# Designing a minibinder for a PilZ domain-containing protein

The target is a PilZ domain-containing protein from Polyangiaceae.

Target sequence: MPHMRLQKGGSADLVALDGDRVSLRSTEAFAPGAPLAGNLETSSLVRVKVHRCRRQGDAFLVEGRLVDATRRLREELSALLAPSGDDGSNEPAS

Starting binder sequence: SGEEELKYLKELLHAFSEYMEERIGKLSGKNRERLLKKLNRIASEFQRILDKGPEYIEKFTEEQYEKFQKELQELNKEIEEVEEEE

A model of the two together, with the target as the first chain:
């Protein structure tokens, strides 16, 4: 999972990306509507507008949407989250 | 444990309240007063749950947390609407 250092402190791992909807496992809590910003190991800046945050074990599951994301960033995140391609791929559908 | 869960939930309530208070505080008087009242009601309801202690928090259900989150999401939408009007 892509790892990020949060600008306010702590860290998060990007768990999922679906369109511009994202889920993260974060060491820090974020209020609905709050900005979450962090840097990937590549230094790329990721900004998320938080929709909800709930406790999950000893971390927080944060859900929100990407904001101000460039095509380059979206492609980078999609590539980092891409599965190996061995699941569900037998359904090419039109 | 319930004690650890209570600690994290208290930190979460504090962080959410401070963020929302600061944001609402930038609004004009009528809207600020109305939205602060709403925030205070939501925060007080959650604080009463936390005040029941760690044994109750161990049994804290996803539904109760979802209600709290939904109320904050609705408050955020109201804040955003006012911010765009001002």
């Amino acid at each position: 999972m892509p790892h990020m250092r949060l600008q306010k402190g702590g860290s998060a791992d990007l768990v999922a990306l679906d369109g511009d909807r994202v889920s993260l496992r974060s060491t820090e809590a974020f209020a609905p509507g709050a900005p979450l910003a962090g840097n990937l190991e590549t230094s790329s800046l990721v900004r998320v507008k938080v929709h909800r945050c709930r406790r999950q074990g000893d971390a927080f599951l944060v859900e929100g949407r990407l904001v101000d994301a460039t095509r380059r960033l979206r492609e980078e995140l999609s590539a980092l989250l891409a599965p190996s391609g061995d699941d569900g791929s037998n359904e090419p559908a039109s | 444990s319930g004690e650890e869960e209570l600690k994290y939930l208290k930190e979460l309530l504090h962080a959410f309240s401070e963020y929302m208070e600061e944001r609402i505080g930038k609004l004009s008087g009528k809207n600020r007063e109305r939205l602060l009242k709403k925030l205070n009601r939501i925060a007080s309801e959650f604080q009463r749950i936390l005040d029941k202690g760690p044994e109750y928090i161990e049994k804290f259900t996803e539904e109760q947390y979802e209600k709290f989150q939904k109320e904050l999401q609705e408050l955020n939408k109201e804040i955003e609407e006012v911010e765009e009007e001002e």

Every structure and every effect on binding described here comes from computation, and none has been measured in an experiment.

## The charged contacts

What happens when Glu66Lys reverses a charge on the binder's helix 4?

Prediction: The mutation is expected to reduce affinity. Glu66 forms a salt bridge with the target's Arg52, while the lysine variant cannot be placed reliably on the target. Facing arginine with another positive charge is the likely problem, and Glu66 stays.

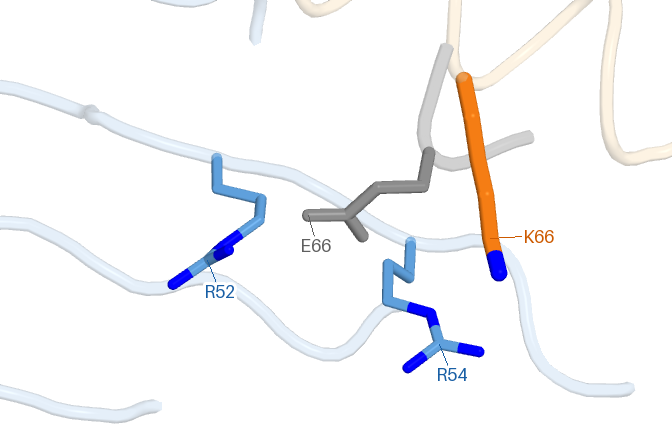
Glu66Lys beside the target's Arg52 and Arg54, with the old side chain in gray, the new one in orange and target residues in blue. Throughout, dashed lines are the polar contacts of just the one model drawn; a bond that most other predictions lack is treated as absent in the text.

What does the same reversal do on helix 1, as Glu5Lys?

Prediction: Affinity is expected to stay about level. Glu5 rests against the target's Arg55 and pairs with its charge. Lysine keeps the packing but brings like charges together, so this salt bridge seems to matter little. The starting design remains the best so far.

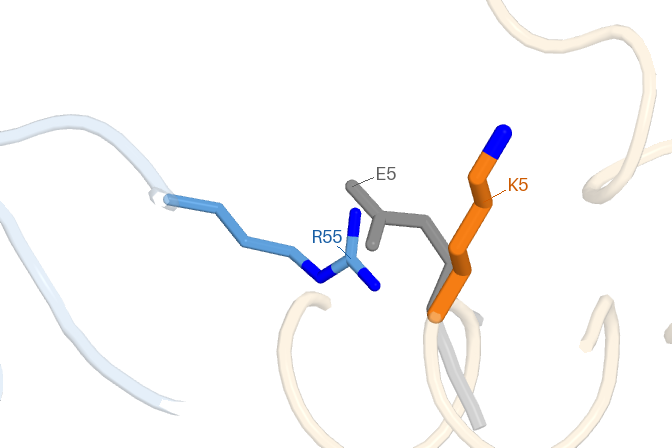
Glu5Lys next to the target's Arg55.

## Along the target's His51 and Cys53

How does the binder fare with Gln73Leu on helix 4?

Prediction: It is expected to be a weaker binder. Gln73 lies against the target's Pro32 and His51, hydrogen bonding to both the backbone and the side chain of that histidine. Leucine's side chain can make neither bond, a plausible cause, although the variant's position is uncertain. Gln73 is kept.

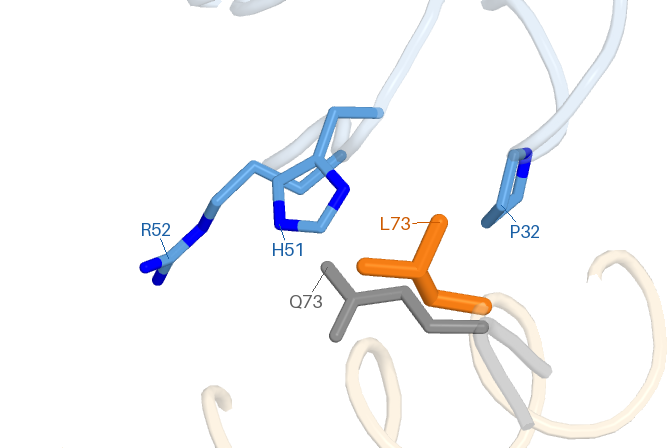
Gln73Leu, overlaid on the earlier design's pose, with the target's Pro32, His51 and Arg52.

And what of Gln69Phe, one helical turn away?

Prediction: This step is expected to hurt. Gln69 hydrogen bonds to the backbone of the target's Cys53. No dependable arrangement emerges with phenylalanine, whose rigid, bulky ring may fit poorly here, and the mutation is dropped.

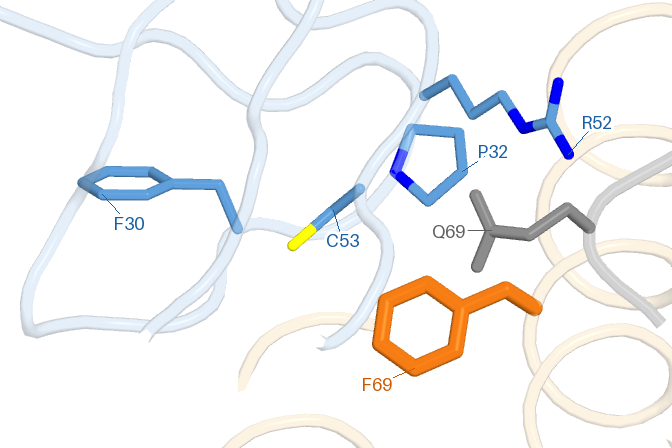
Gln69Phe among the target's Phe30, Pro32, Arg52 and Cys53.

## Where helix 1 meets the target's loops

Does Arg23Lys, which keeps a positive charge on helix 1, make a difference?

Prediction: It is expected to reduce affinity. Arg23 only grazes the target's Gly33, and the lysine variant has no clear placement. The contacts do not explain this result. Arg23 stays.

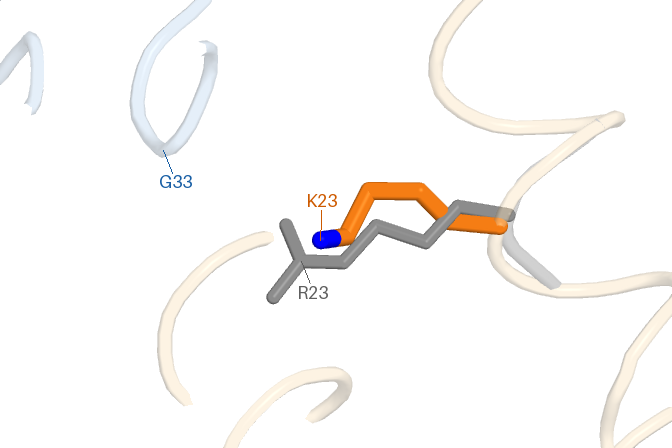
Arg23Lys, overlaid on the earlier design's pose, near the target's Gly33.

What comes of combining Phe16Val on helix 1 with Gln73Arg on helix 4?

Prediction: The pair is expected to make a weaker binder. Phe16 nestles against the target's Phe30, Ala31, Pro32 and Cys53, while Gln73 bonds to its His51. The variant's binding position is unresolved. Valine may leave a gap and arginine may disrupt the hydrogen bonds, but their effects cannot be separated. Neither is kept.

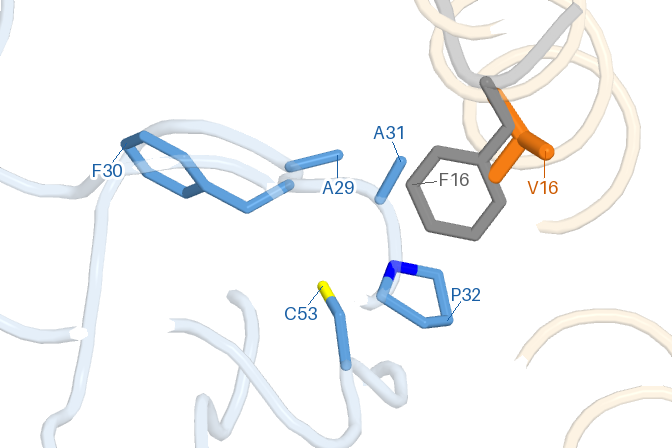
Phe16Val with the target's Ala29, Phe30, Ala31, Pro32 and Cys53.

What if the ring grows instead, with Phe16Trp?

Prediction: Little change in affinity is expected. Of phenylalanine's four target partners, tryptophan retains only Ala31. Meanwhile, the binder's Tyr8 meets the target's Phe60, and the binder's Ala15 meets the target's Ala29. These gains may offset the losses, and Phe16 remains.

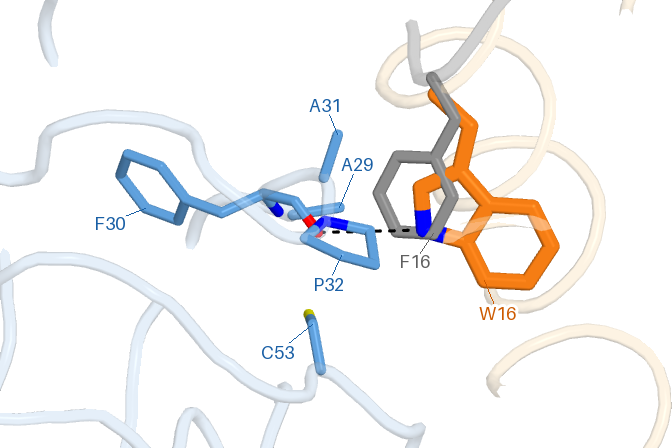
Phe16Trp with the target's Ala29 through Pro32 and Cys53.

How does Glu11Arg, a charge reversal on helix 1, play out?

Prediction: It is expected to enhance affinity greatly. Glu11 has no lasting contact with the target, whereas arginine hydrogen bonds to the backbone of the target's Thr27 and leans on its Phe60. The binder's Tyr8 also gains a hydrogen bond to the target's Asp58 backbone and packs against its Ala59 and Phe60.

Arginine's long stem and hydrogen-donating tip appear to extend the interface, perhaps helping Tyr8 settle as well. This variant becomes the best design so far.

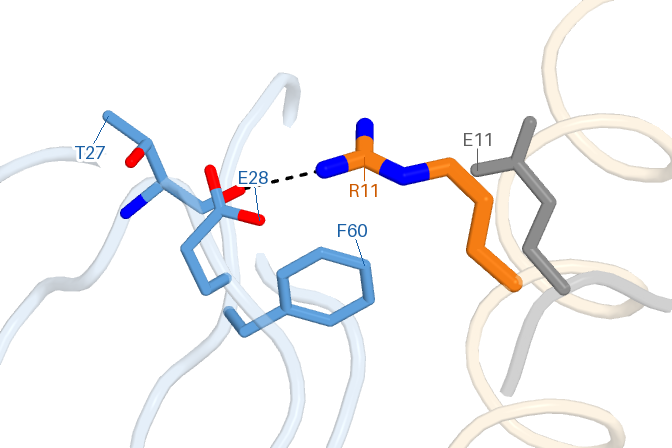
Glu11Arg with the target's Thr27, Glu28 and Phe60.

## Helix 4 against the target's Arg52 and Arg54

What is the effect of Tyr65Ser on helix 4?

Prediction: The variant is expected to be a much weaker binder than the best design so far. Tyr65 lies against the target's Arg54 and hydrogen bonds to its Cys53 backbone. Serine is probably too short for either job, and the modelled complex becomes unreliable. Tyr65 stays.

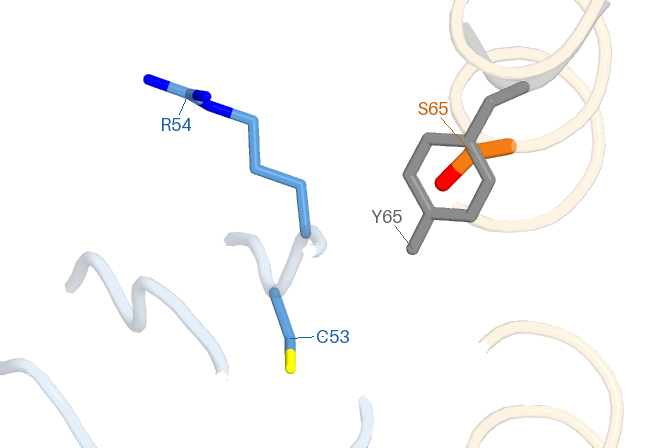
Tyr65Ser beside the target's Cys53 and Arg54.

Does shortening an acidic side chain with Glu66Asp matter?

Prediction: It is expected neither to help nor to hurt. In the best design so far, Glu66 forms salt bridges with the target's Arg52 and Arg54. Aspartate holds only the one to Arg52. Taken with Glu66Lys, this suggests that charge matters more than length here. Glu66 is retained.

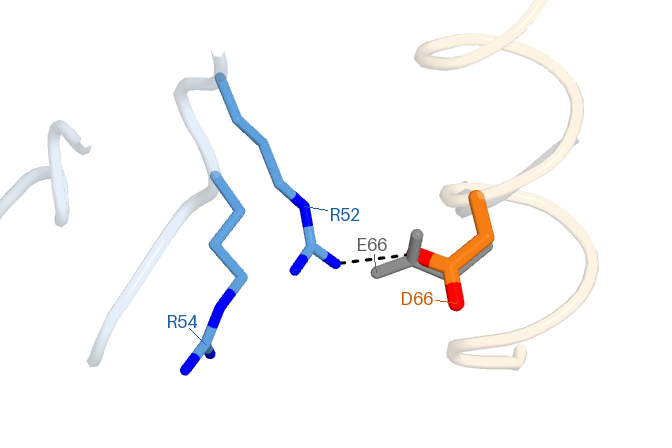
Glu66Asp beside the target's Arg52 and Arg54.

How do Tyr65Gln and Gln73Trp behave together on helix 4?

Prediction: They are expected to reduce affinity. Gln65 only brushes the target's Arg54 and Arg55, giving up tyrosine's packing and backbone bond. Trp73 still covers the target's Pro32 and His51 but loses both hydrogen bonds. New contacts from the binder's Leu12 to the target's Cys53 and Arg54 apparently fail to compensate. Either mutation could be responsible, and both are dropped.

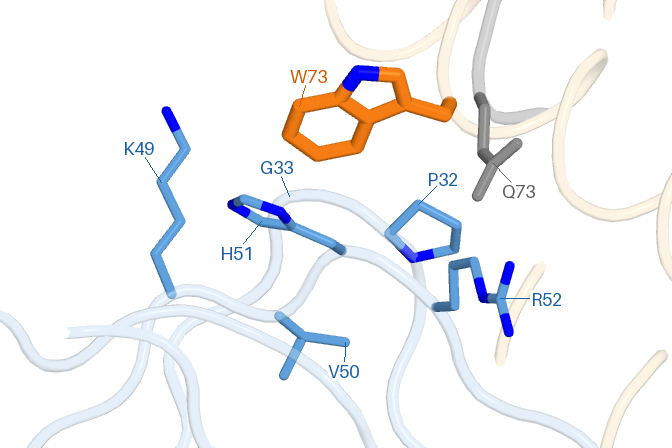
Gln73Trp with target residues including Pro32, Lys49, His51 and Arg52.

What happens when Gln69Glu turns an amide into an acid?

Prediction: The result is expected to be a much stronger binder. Glutamate preserves glutamine's packing against the target's Arg52 and its hydrogen bond to the Cys53 backbone, then adds a salt bridge to Arg52. Elsewhere, the binder's Leu12 gains contact with the target's Cys53, while the binder's Glu5 stops packing against the target's Arg55.

The likely benefit is a complementary charge with almost no change in shape. Gln69Glu joins Glu11Arg in the best design so far.

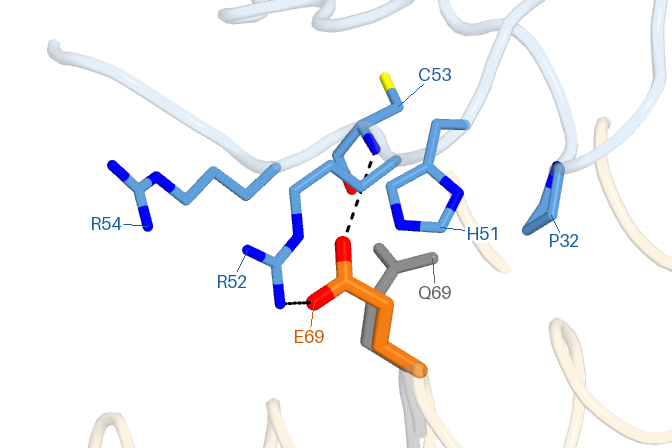
Gln69Glu with the target's Pro32, His51, Arg52, Cys53 and Arg54.

## Around the target's Pro32 and the neighboring strands

What does pairing Glu5Lys on helix 1 with Leu72Phe on helix 4 do?

Prediction: This step is expected to enhance affinity. Lys5 trades a salt bridge with the target's Arg55 for packing against it, despite the like charges. Phe72 touches the target's Pro32, as leucine does.

Aromatic rings often sit well on proline, and Glu5Lys alone is neutral in the starting design, so Phe72 is a plausible contributor. It is never tested alone, however, so the gain belongs to the pair. Both are carried forward.

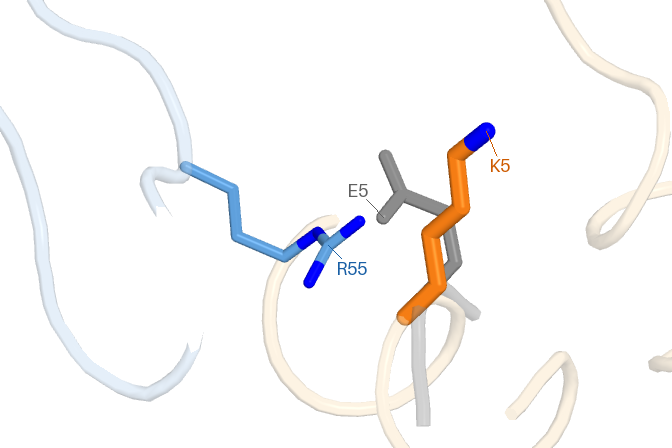
Glu5Lys alongside the target's Arg55.

What follows when Tyr19Phe removes a hydroxyl from helix 1?

Prediction: Affinity is expected to be much the same. Both rings spread across the target's Ala31, Gly33, Ala34 and Pro35, but only tyrosine hydrogen bonds to the Gly33 backbone. That bond therefore looks dispensable while the packing remains. The design keeps Tyr19.

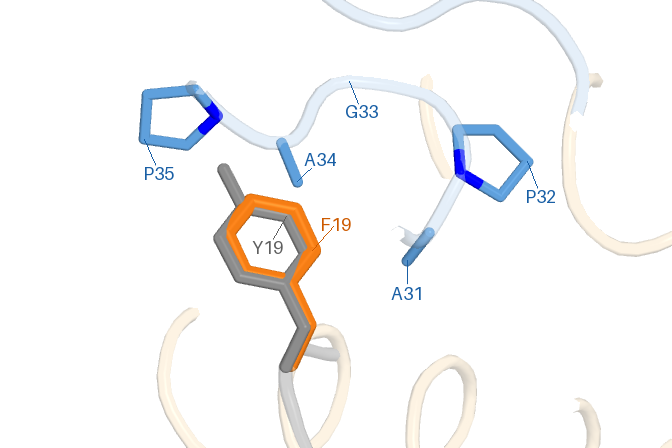
Tyr19Phe with the target's Ala31 through Pro35.

Where do Tyr65Trp and Glu69Leu, both on helix 4, leave the design?

Prediction: It is expected to bind about as well as before. Trp65 reproduces tyrosine's contacts with the target's Cys53 backbone and Arg54. Leu69 still lies against the target's Arg52 but loses the salt bridge and the backbone hydrogen bond.

Given the large effect of Gln69Glu, the contacts do not readily explain this tie. Tryptophan might offset a loss, or leucine might pack well enough itself. Neither is adopted.

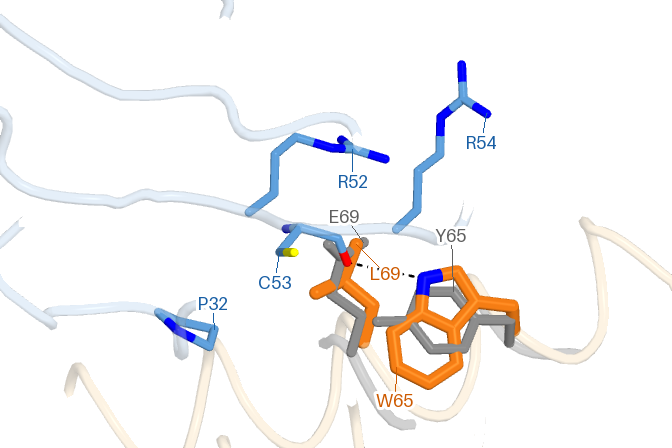
Glu69Leu and Tyr65Trp with the target's Pro32, Arg52, Cys53 and Arg54.

What about His14Lys on helix 1 together with Asn76Asp on helix 4?

Prediction: No appreciable shift in affinity is expected. Neither histidine nor lysine at position 14 steadily engages the target, and Asp76 touches the target's Pro32 just as the similarly shaped asparagine does. The best design so far is unchanged.

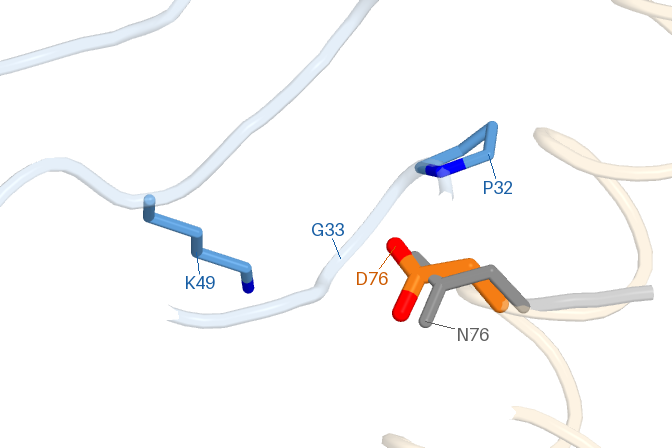
Asn76Asp near the target's Pro32, Gly33 and Lys49.

## The center and the rim

How does the binder respond to Leu12Ala on helix 1?

Prediction: The mutation is expected to hurt. Leu12 fits against the target's Cys53, Arg54 and Phe60, whereas alanine scarcely reaches its Ala29 and Phe60. The binder's Glu66 and Glu69 also lose their salt bridges to the target's Arg52. Leucine's bulk may thus both fill space and help hold helix 4 in position against the target. Leu12 stays.

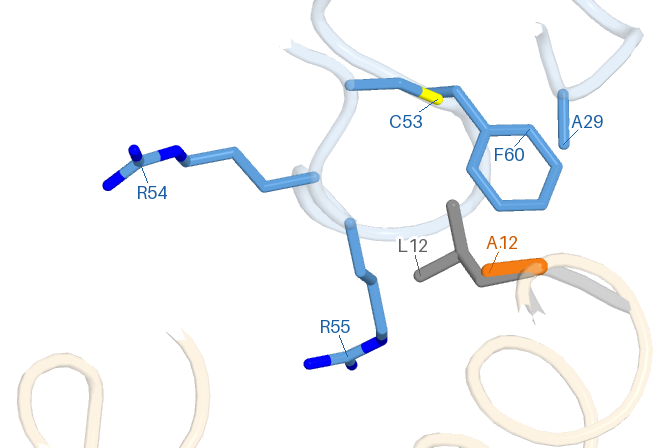
Leu12Ala among the target's Ala29, Cys53, Arg54, Arg55 and Phe60.

What if Glu80Gln removes a charge near the end of helix 4?

Prediction: Affinity is expected to hold roughly steady. The salt bridge to the target's Lys49 fades to a glancing touch. The binder's Phe72 loses contact with the target's Pro32, and Gln73 loses its bond to the target's His51 side chain, while the binder's Leu12 picks up the target's Ala29. The outlying salt bridge seems optional, but with no gain the design keeps Glu80.

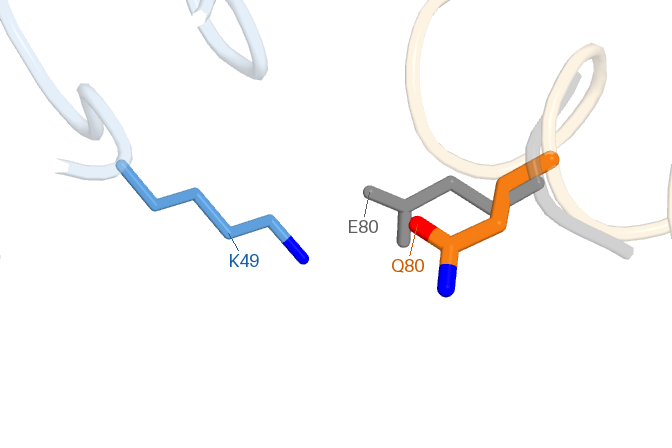
Glu80Gln next to the target's Lys49.

What does Tyr65Phe on helix 4 change?

Prediction: The variant is expected to be a comparable binder. Phenylalanine loses the hydrogen bond to the target's Cys53 backbone but still lies against its Arg54. Serine fares far worse, glutamine appears in a losing pair and tryptophan in a neutral one, so the aromatic ring seems to be what counts. Tyr65 is retained.

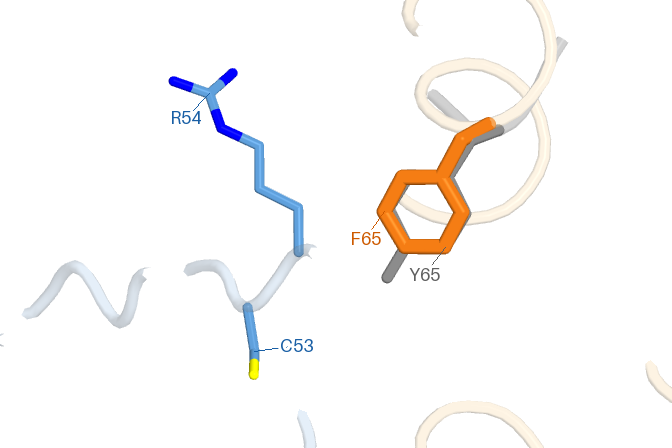
Tyr65Phe beside the target's Cys53 and Arg54.

## The whole interface

The best design overall carries Glu5Lys, Glu11Arg, Gln69Glu and Leu72Phe. It is expected to be a much stronger binder than the starting design, and its interface is modelled with confidence.

Final binder sequence: SGEEKLKYLKRLLHAFSEYMEERIGKLSGKNRERLLKKLNRIASEFQRILDKGPEYIEKFTEEQYEKFEKEFQELNKEIEEVEEEE

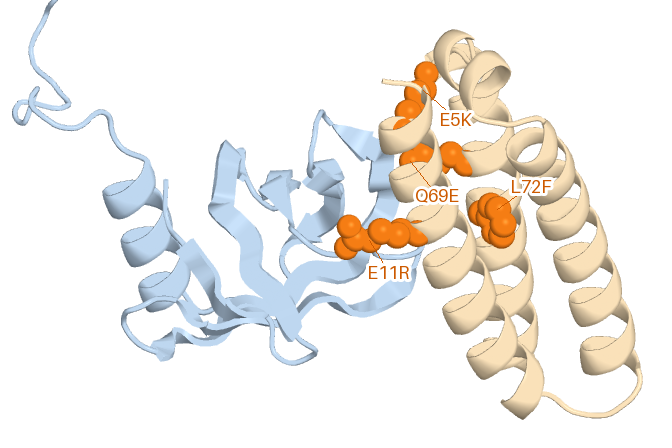
The final complex, with the target in pale blue, the binder in pale orange and side chains that differ from the start as orange spheres.

## What this target wants from a binder

On the binder's helix 1, the predictions favor arginine at position 11, which in the final model reaches the target's Thr27 backbone and Phe60 and forms a salt bridge with its Glu28. They also favor leucine's bulk at 12 and aromatic rings at 16 and 19 over the target's stretch from Phe30 to Pro35. Arginine is preferred to lysine at 23, for reasons that remain unclear.

On helix 4, they favor an aromatic ring at 65 against the target's Arg54, and acidic side chains at 66 and 69 facing its Arg52, although Leu69 is tolerated alongside Trp65. Glutamine suits position 73, where it hydrogen bonds to the target's His51. Phe72, against the target's Pro32, is supported as part of a pair with Lys5.

The predictions argue against shrinking positions 12 and 65, and possibly 16, and against lysine at 66, phenylalanine at 69 or leucine at 73. There appears to be more freedom in the hydroxyls of the binder's Tyr19 and Tyr65, and in the outer salt bridges from positions 5 and 80.